Reshaping a nanobody against Csm2

The starting design was a 113-residue nanobody with no settled place on its target: the predictions could not say with confidence how the two proteins met. That target was Csm2, a type III-A CRISPR-associated protein from Haliscomenobacteraceae. Every structure and binding outcome described here came from a structure prediction model, and none was measured.

The target sequence: MAYQRQKRGQNEHIQVPDFQKTWIQEGIKGDAITFAEKLGEKLAQERFTTSQIRNFYGELKRIQLKGIASHKSAFHLLRPKLAYAAKRAEKSGGRGANRFKDEIFKAHQAVNIDENGFEDRFQNFCDLCEAILAFHKASGGKD

The starting nanobody: QVQLQESGGGLVQPGGSLRLSCAASGTPKILLRRGWYRQAPGKERELVASINLLGDTKYAESVEGRFTISRDNVKNTLYLQMNSLKPEDTAMYYCRDEVDKSWGQGTQVTVSS

Predicted complex (target, then binder):
């Protein structure tokens, strides 16, 4: 095989790095930003829209504004709310809502809300979610 | 480590304007959250304004409508446009990278007649 024709514009497989709980436990680093970028791109490819998970983001912002220390029950409730939203979004035929849910569940668990240091871990969780959403929008994700 | 350098402070009369700049280096090309804080003599450092990756802004009540936070991601620079300055705005102004928890050295703003 002395020659291979180079293809421009061929679909490339989007490879999302594995989630690492240390991003939540210890702090957002450059590899977390790469994860958020690739996940955001993958979600757009899988037709995830921010309107499908809008209640989740709205609830998260509410907890941030009011303070996590007095709203731990609202944080716990993010999981069933996200699961329900993802289930409803399946009716739109896209796989992105379940992918988003599965990744967010890993990050949510890593917050470990009942242990000392939870406020910093919650902020890291919020920063990661915002990065994913920003990259999803940048990749052509619909509201 | 993020390194932050403020500039643009100075002496200005009440009602005047200043634009503060905070140049960042050593920072990843993606900036998550940044803020401006100020500390008057004998007071605690307080948040003045912040901006997140999505462009959402937050202002202290005392500066809302007068100050505007913005950023230039290409230059990796954070700005604070300060209009209608009052003597009460006199303070050392610091920028902070909220993710890295890094502080700049500060720039003095003095508003006096």
């Amino acid at each position: 095989m002395a020659y291979q024709r180079q293809k421009r514009g061929q679909n490339e497989h989007i490879q999302v790095p594995d989630f690492q709980k240390t991003w939540i436990q210890e702090g957002i680093k450059g590899d977390a930003i790469t994860f958020a970028e690739k996940l955001g791109e993958k979600l757009a490819q899988e037709r995830f829209t921010t309107s499908q998970i809008r209640n989740f983001y709205g609830e998260l912002k509410r907890i941030q504004l009011k303070g996590i220390a007095s709203h731990k029950s609202a944080f716990h409730l993010l999981r069933p709310k996200l699961a329900y939203a993802a289930k409803r979004a399946e009716k739109s035929g896209g796989r992105g809502a379940n992918r988003f849910k599965d990744e967010i569940f890993k990050a949510h668990q890593a917050v470990n809300i009942d242990e000392n240091g939870f406020e910093d871990r919650f902020q890291n969780f919020c920063d990661l979610c915002e990065a994913i959403l920003a990259f999803h929008k940048a990749s052509g994700g619909k509201d | 480590q993020v390194q932050l350098q403020e500039s643009g402070g100075g002496l200005v009369q009440p009602g005047g304007s200043l634009r503060l700049s905070c140049a960042a280096s050593g920072t990843p090309k993606i900036l998550l959250r940044r803020g401006w804080y100020r500390q008057a003599p004998g007071k605690e450092r307080e948040l003045v304004a912040s901006i997140n990756l999505l462009g959402d802004t937050k202002y202290a009540e005392s500066v809302e409508g007068r100050f505007t936070i913005s950023r230039d991601n290409v230059k990796n620079t954070l700005y604070l446009q300060m209009n209608s300055l009052k003597p009460e705005d006199t303070a050392m102004y610091y920028c902070r990278d909220e993710v890295d928890k890094s502080w700049g050295q500060g720039t003095q703003v003095t508003v006096s007649s």

Residues are numbered sequentially along each chain, without an antibody numbering scheme. Every swap was made in the binder, in one of its three binding loops, CDR1, CDR2 and CDR3. A script chose the swaps and applied them to the baseline, meaning the best design so far.

Trial 1 was L54F in CDR2, and it was predicted to be detrimental to binding. Phenylalanine kept the position hydrophobic while replacing a branched side chain with a larger, flat ring. Neither version had a reliable pose, so there were no contacts to explain the result, and the swap was dropped.

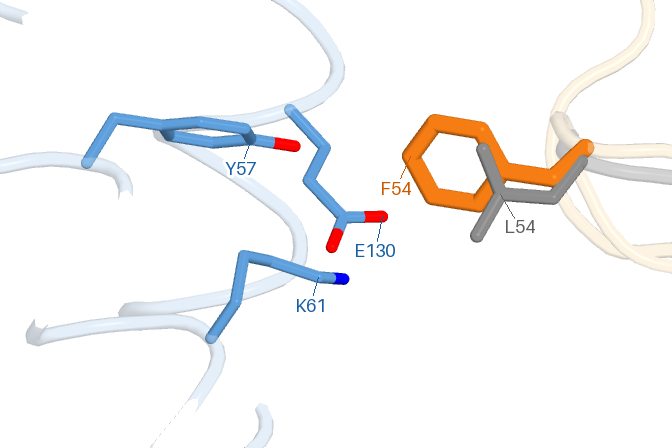
L54F near target Y57, K61 and E130, with the old binder laid onto the new pose, the old side chain in gray, the new one in orange and target residues in blue. Dashes in these pictures mark polar contacts in a single prediction; the text follows the consensus of the predictions, so the two can differ.

Trial 2 had the binder take on R33N in CDR1, and the result was a predicted loss of binding. A long, positively charged side chain became a short, neutral amide. The nanobody still could not be placed, leaving the cause open and the baseline unchanged.

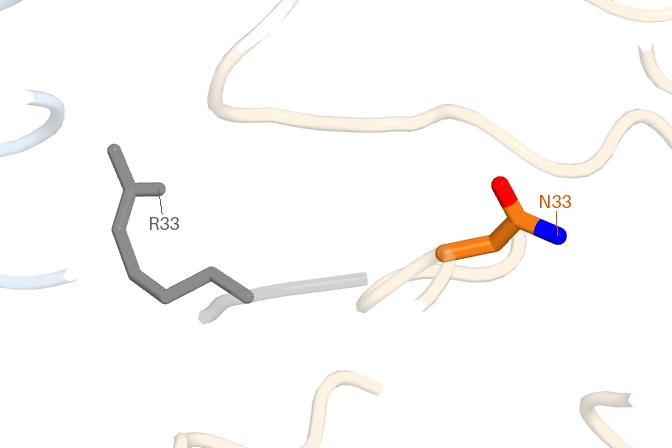
R33N, with the old binder laid onto the new pose and no target residue close enough to draw.

Once L54V was made in trial 3, the binder was expected to grip the target more loosely than the baseline did. Valine is shorter than leucine and branches closer to the backbone, but without a dependable pose the loss could not be tied to any contact. Leucine stayed.

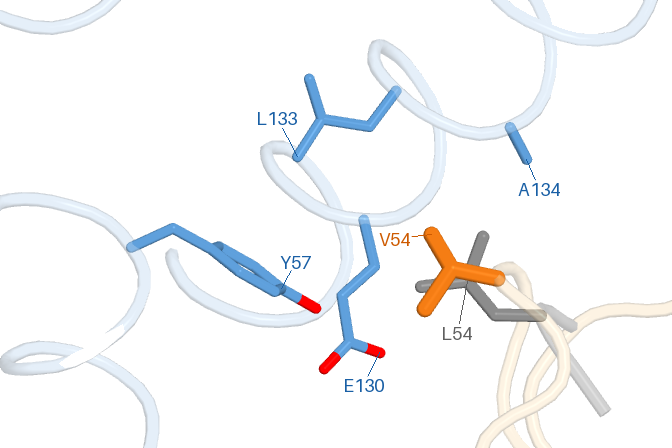
L54V beside target Y57, E130, L133 and A134.

With D56F introduced into CDR2 in trial 4, the predicted affinity rose. The nanobody now had a definite pose, in which its F56 rested against target Y57 and K61. A phenyl ring can pack against both a tyrosine ring and the hydrocarbon stem of a lysine, which probably suited this patch better than a small, charged aspartate. The D56F design became the baseline.

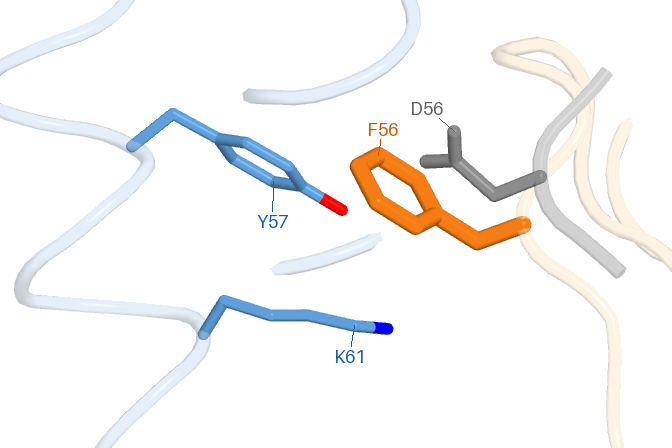
D56F with target Y57 and K61.

Trial 5 combined P28I+L32K+R33K in CDR1, and the prediction marked the set as strongly affinity-reducing. In the baseline, binder L32 lay against target I28 and D127, while binder R33 leaned on target Q123 and formed a salt bridge with D127. Binder P28 had no consistent partner. The variant lost its defined pose and was discarded. Putting a charge in place of leucine, or losing arginine's broad charged tip, could have been costly, but the effects could not be separated.

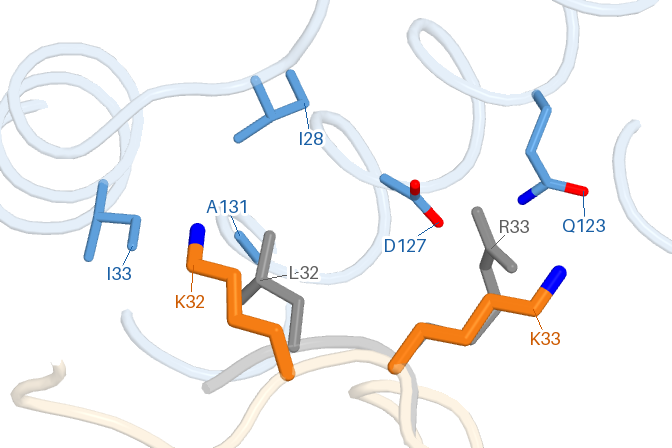
L32K and R33K laid onto the earlier design's pose, near target I28, I33, Q123, D127 and A131.

For predicted binding, R33Y alone in trial 6 was highly detrimental. Arginine had packed against target Q123 and paired with the negative charge of target D127, whereas the tyrosine variant had no clear placement. Tyrosine offers bulk and a hydroxyl but cannot form that salt bridge, a plausible reason for the loss. The baseline kept R33.

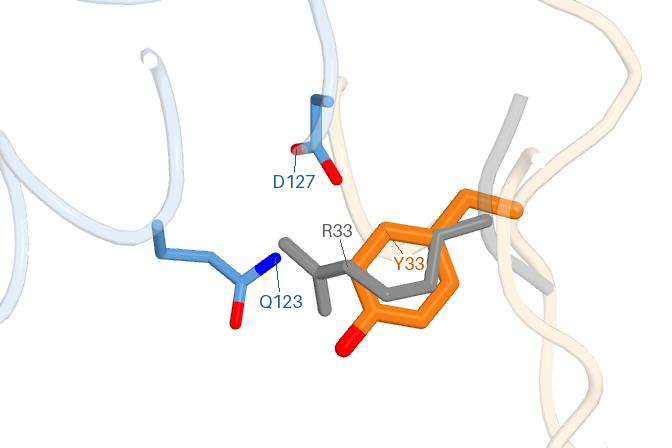
R33Y laid onto the earlier design's pose, beside target Q123 and D127.

When the binder took on L32Y+L53I+L54T in trial 7, the result was a large loss of modelled binding. All three leucines had been at the interface: L32 against target I28 and D127, L53 against target A131 and A134, and L54 among target Y57, E130, L133 and A134. Afterward, no reliable pose remained. Alanines leave shallow spaces on a helix that leucines can cover, so changing shape and polarity together may have spoiled the fit. None of the swaps was kept.

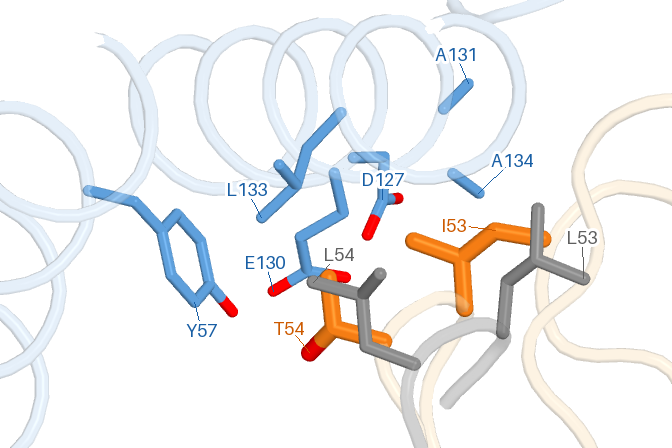
L54T and L53I laid onto the earlier design's pose, with target residues including Y57, E130, A131, L133 and A134.

Once K29Y was made in CDR1 in trial 8, the computed grip was looser than the baseline's. The binder's lysine had made no lasting contact, while the tyrosine reached target I33. An aromatic ring against isoleucine looks reasonable, so the contacts did not explain the decline. Gaining a contact was no guarantee of a better design, and the swap was set aside.

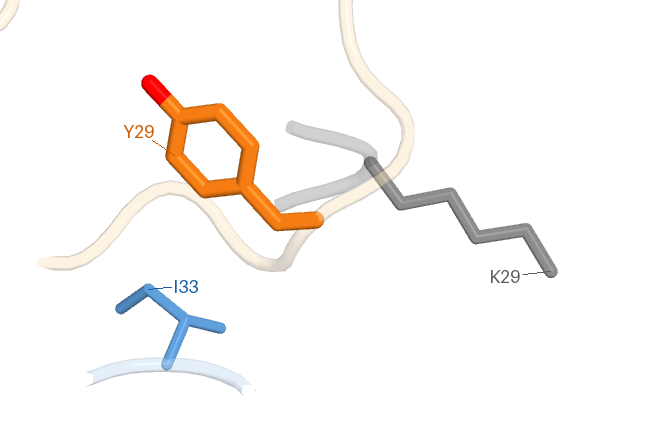
Binder K29Y next to target I33.

With R33W+F56E+V99R introduced in trial 9, the predicted affinity fell sharply. These swaps touched all three loops. They removed the arginine that paired with target D127, replaced the ring lying on target Y57 and K61 with an acid, and put a charge where CDR3's valine had met target I28. Any of these could have contributed. The variant had no trustworthy pose, and the baseline stood.

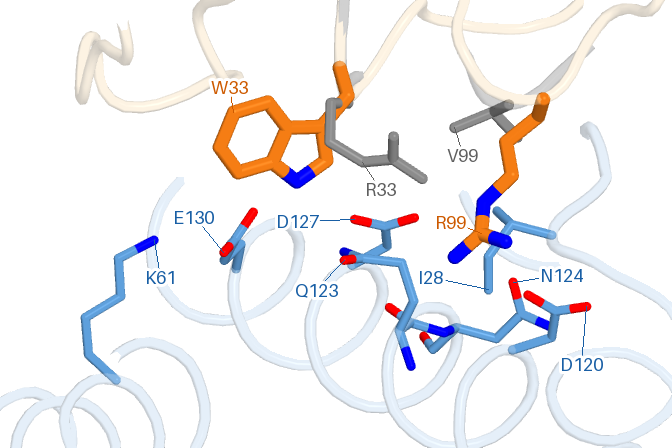
V99R and R33W laid onto the earlier design's pose, with target residues including I28, D120, Q123 and D127.

Trial 10 isolated V99R, which was computed to be strongly affinity-reducing. Valine had sat against I28, a hydrophobic residue in a target loop, and this one swap was enough to leave the pose uncertain. The likely reading was that a long, charged arginine fitted poorly in a spot suited to a compact, nonpolar side chain. Valine was retained.

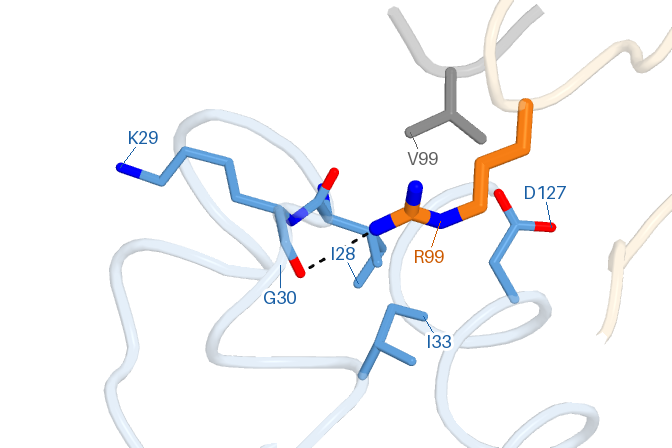
V99R with target I28, K29, G30, I33 and D127.

In trial 11, P28I+I30N+F56G was very detrimental to predicted binding. Binder P28 had lacked a regular contact, but binder I30 had packed against target F135, and binder F56 against target Y57 and K61. Asparagine made position 30 polar, while glycine removed the ring at 56 and may have loosened the loop. The variant could not be placed reliably and was dropped, with the blame unassigned.

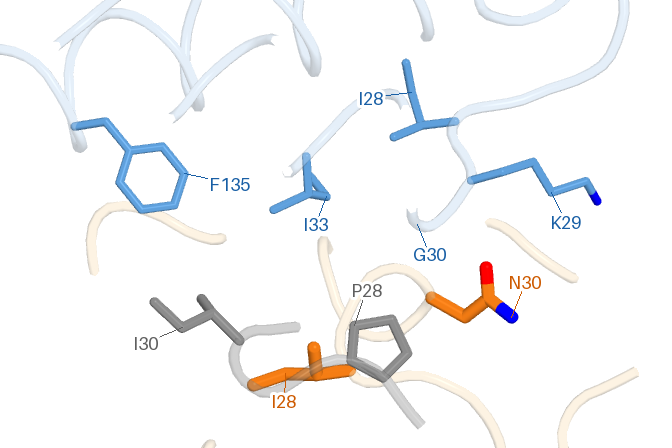
Binder P28I and I30N near target I28, K29, G30, I33 and F135.

Trial 12 gave the binder K29Y+N52S+L54F, and the result was a predicted improvement in binding. Binder Y29, like the lysine before it, found no regular partner. Binder S52 kept the hydrogen bond that asparagine had made to target E130, though it no longer packed against that residue. Binder F54 retained leucine's contacts with target Y57, E130 and L133, gave up A134, and added a backbone hydrogen bond to E130.

Other binder residues adjusted too. L53 also left target A134 and gained a backbone hydrogen bond to E130, R33 added packing against target D127, and F56 reached target Q64. The smaller serine may have let CDR2 settle around the glutamate, whose carboxylate is a good hydrogen bond acceptor. However, N52S was never tried alone, so the credit belonged to the combination. All three swaps entered the baseline, even though K29Y and L54F had each fared worse singly.

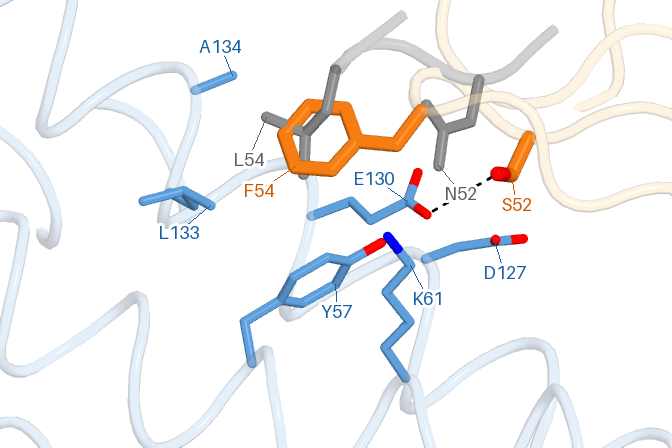
L54F and N52S among target Y57, K61, D127, E130, L133 and A134.

Once E98F was made in CDR3 in trial 13, the binder was predicted to grip more tightly than the baseline. Glutamate had only grazed target I28, and phenylalanine merely brushed target I28 and Q123. Such faint contacts did not account for the gain. Removing a negative charge from a binder facing acidic target residues might have helped, but that remained a guess. E98F was carried forward.

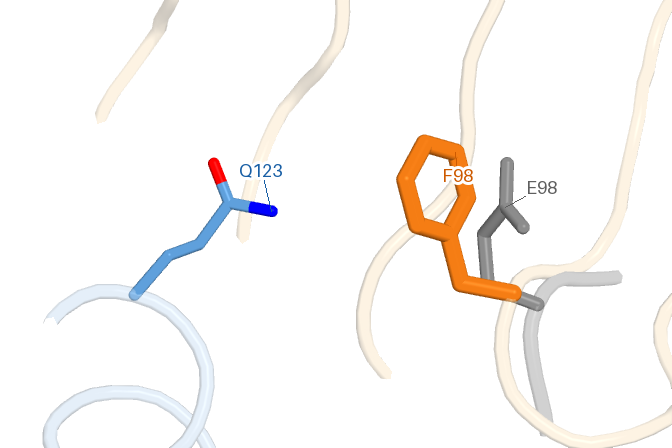
E98F beside target Q123.

With I30S introduced in trial 14, the modelled affinity fell. The binder's isoleucine had been in light contact with target F135, and serine made no persistent contact at all. A salt bridge appeared elsewhere, between binder K58 and target D120, but evidently did not compensate. Isoleucine may have supplied a little hydrophobic cover or helped shape CDR1, and it stayed in the baseline.

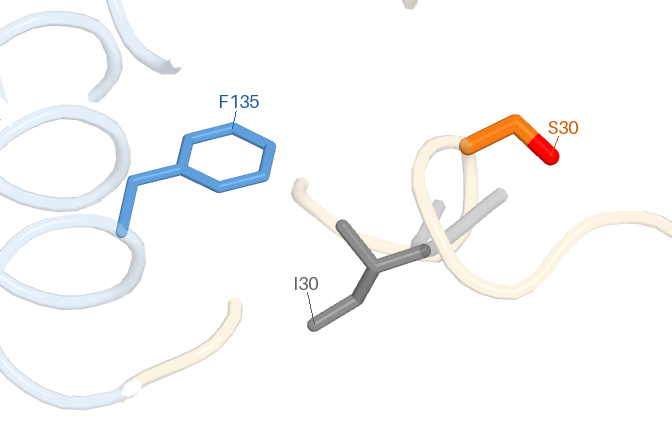
I30S beside target F135.

The predicted verdict on trial 15, L32S, was a large reduction in affinity. In this baseline, binder L32 nestled against target I33 and A131, both nonpolar helix residues. With serine there, the nanobody no longer had a well-defined position. A small, polar side chain probably could not span that hydrophobic patch, and the swap was rejected.

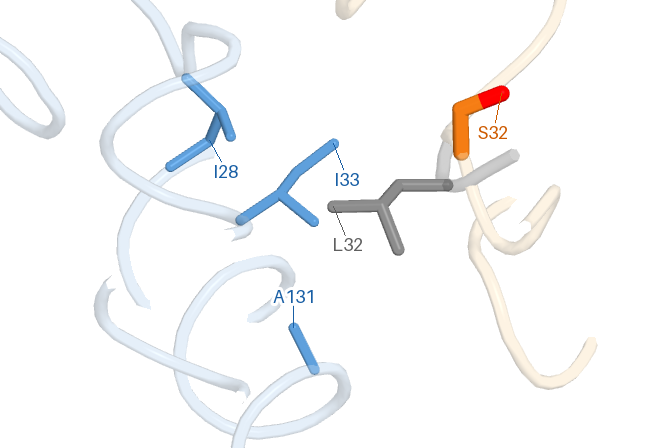
L32S laid onto the earlier design's pose, near target I28, I33 and A131.

For binding to the target, V99Q in trial 16 was computed to be severely detrimental. Valine had been tucked against target I28, K29 and I33, and the glutamine variant lacked a convincing pose. Because glutamine is neutral, charge alone seemed unlikely to explain this position's sensitivity. Both glutamine and the arginine tried earlier are longer and more polar than valine, which again stayed.

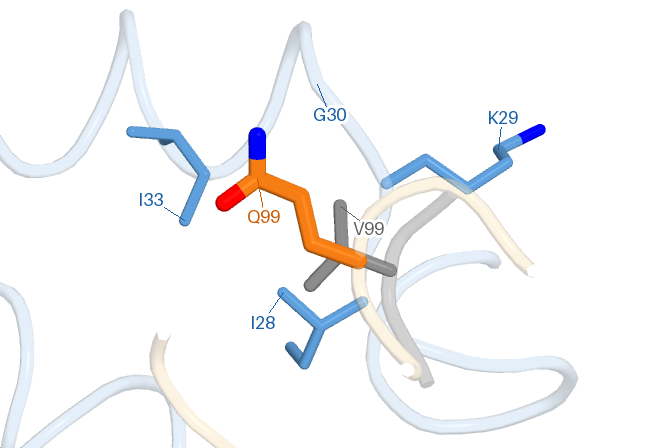
V99Q with target I28, K29, G30 and I33.

When the binder took on L32Y+S52H+F54Y in trial 17, the result was a steep loss of predicted binding. Binder L32 had covered target I33 and A131, S52 and F54 had hydrogen-bonded to target E130, and F54 had also packed against target E130 and L133. Each replacement was larger, so crowding was a reasonable suspicion, but the variant gave no dependable pose in which to check it. The baseline was unchanged.

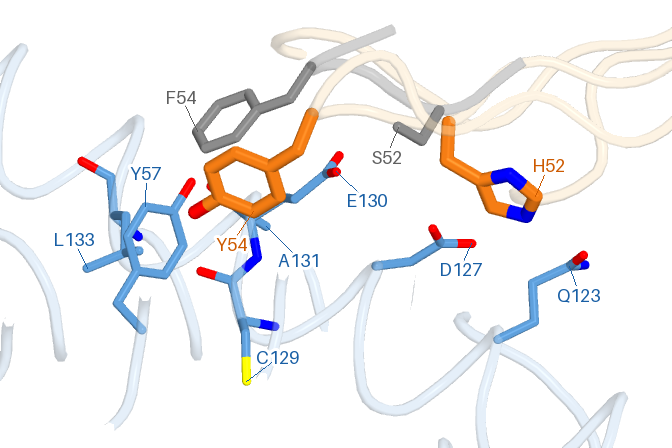
F54Y and S52H laid onto the earlier design's pose, with target residues including Y57, D127, E130 and L133.

Once V99I was made in trial 18, the expected grip was looser than the baseline's. Isoleucine touched the same target residues as valine, I28, K29 and I33, so the contacts alone offered no explanation. The setback was milder than with arginine or glutamine, suggesting that hydrophobic character suited the site but even one extra carbon fitted less well. The swap was not kept.

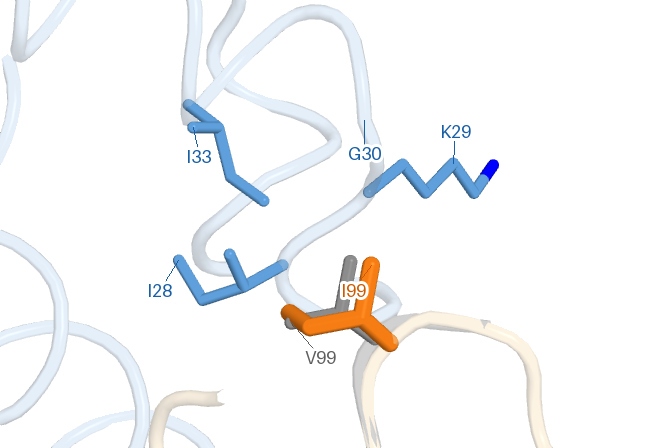
V99I with target I28, K29, G30 and I33.

The best design overall was therefore the one from trial 13, carrying K29Y+N52S+L54F+D56F+E98F. It was predicted to bind far better than the starting nanobody, and its interface was modelled with confidence.

The final sequence: QVQLQESGGGLVQPGGSLRLSCAASGTPYILLRRGWYRQAPGKERELVASISLFGFTKYAESVEGRFTISRDNVKNTLYLQMNSLKPEDTAMYYCRDFVDKSWGQGTQVTVSS

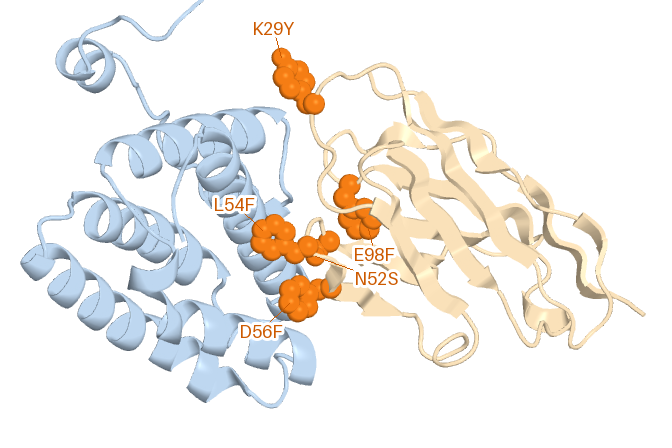
The whole final complex, with the target in pale blue, the binder in pale orange and the side chains that differ from the start as orange spheres.

Taken together, the predictions favored a binder that gave the target's acidic D127 and E130 polar partners and surrounded them with hydrophobic packing. In CDR1, that meant arginine at 33, salt-bridged to target D127 and lying against Q123, and leucine at 32, covering target I33 and A131. In CDR2, it meant a small serine at 52 followed by leucine and phenylalanine, all hydrogen-bonding to target E130, the latter two through backbone bonds. The ring at 54 also met target L133, though it was favored only as part of a combination. Phenylalanine at 56, which first brought a clear pose, finished against target K61, Q64 and L65. In CDR3, a compact valine at 99 best suited target I28, K29 and I33.

At the margins, the predictions preferred phenylalanine to glutamate at binder position 98 and isoleucine to serine at 30, despite little direct contact. They argued against aspartate at 56, a small polar residue at 32 and giving up the arginine at 33. At 99 they disfavored every larger side chain tried, especially the polar and charged ones.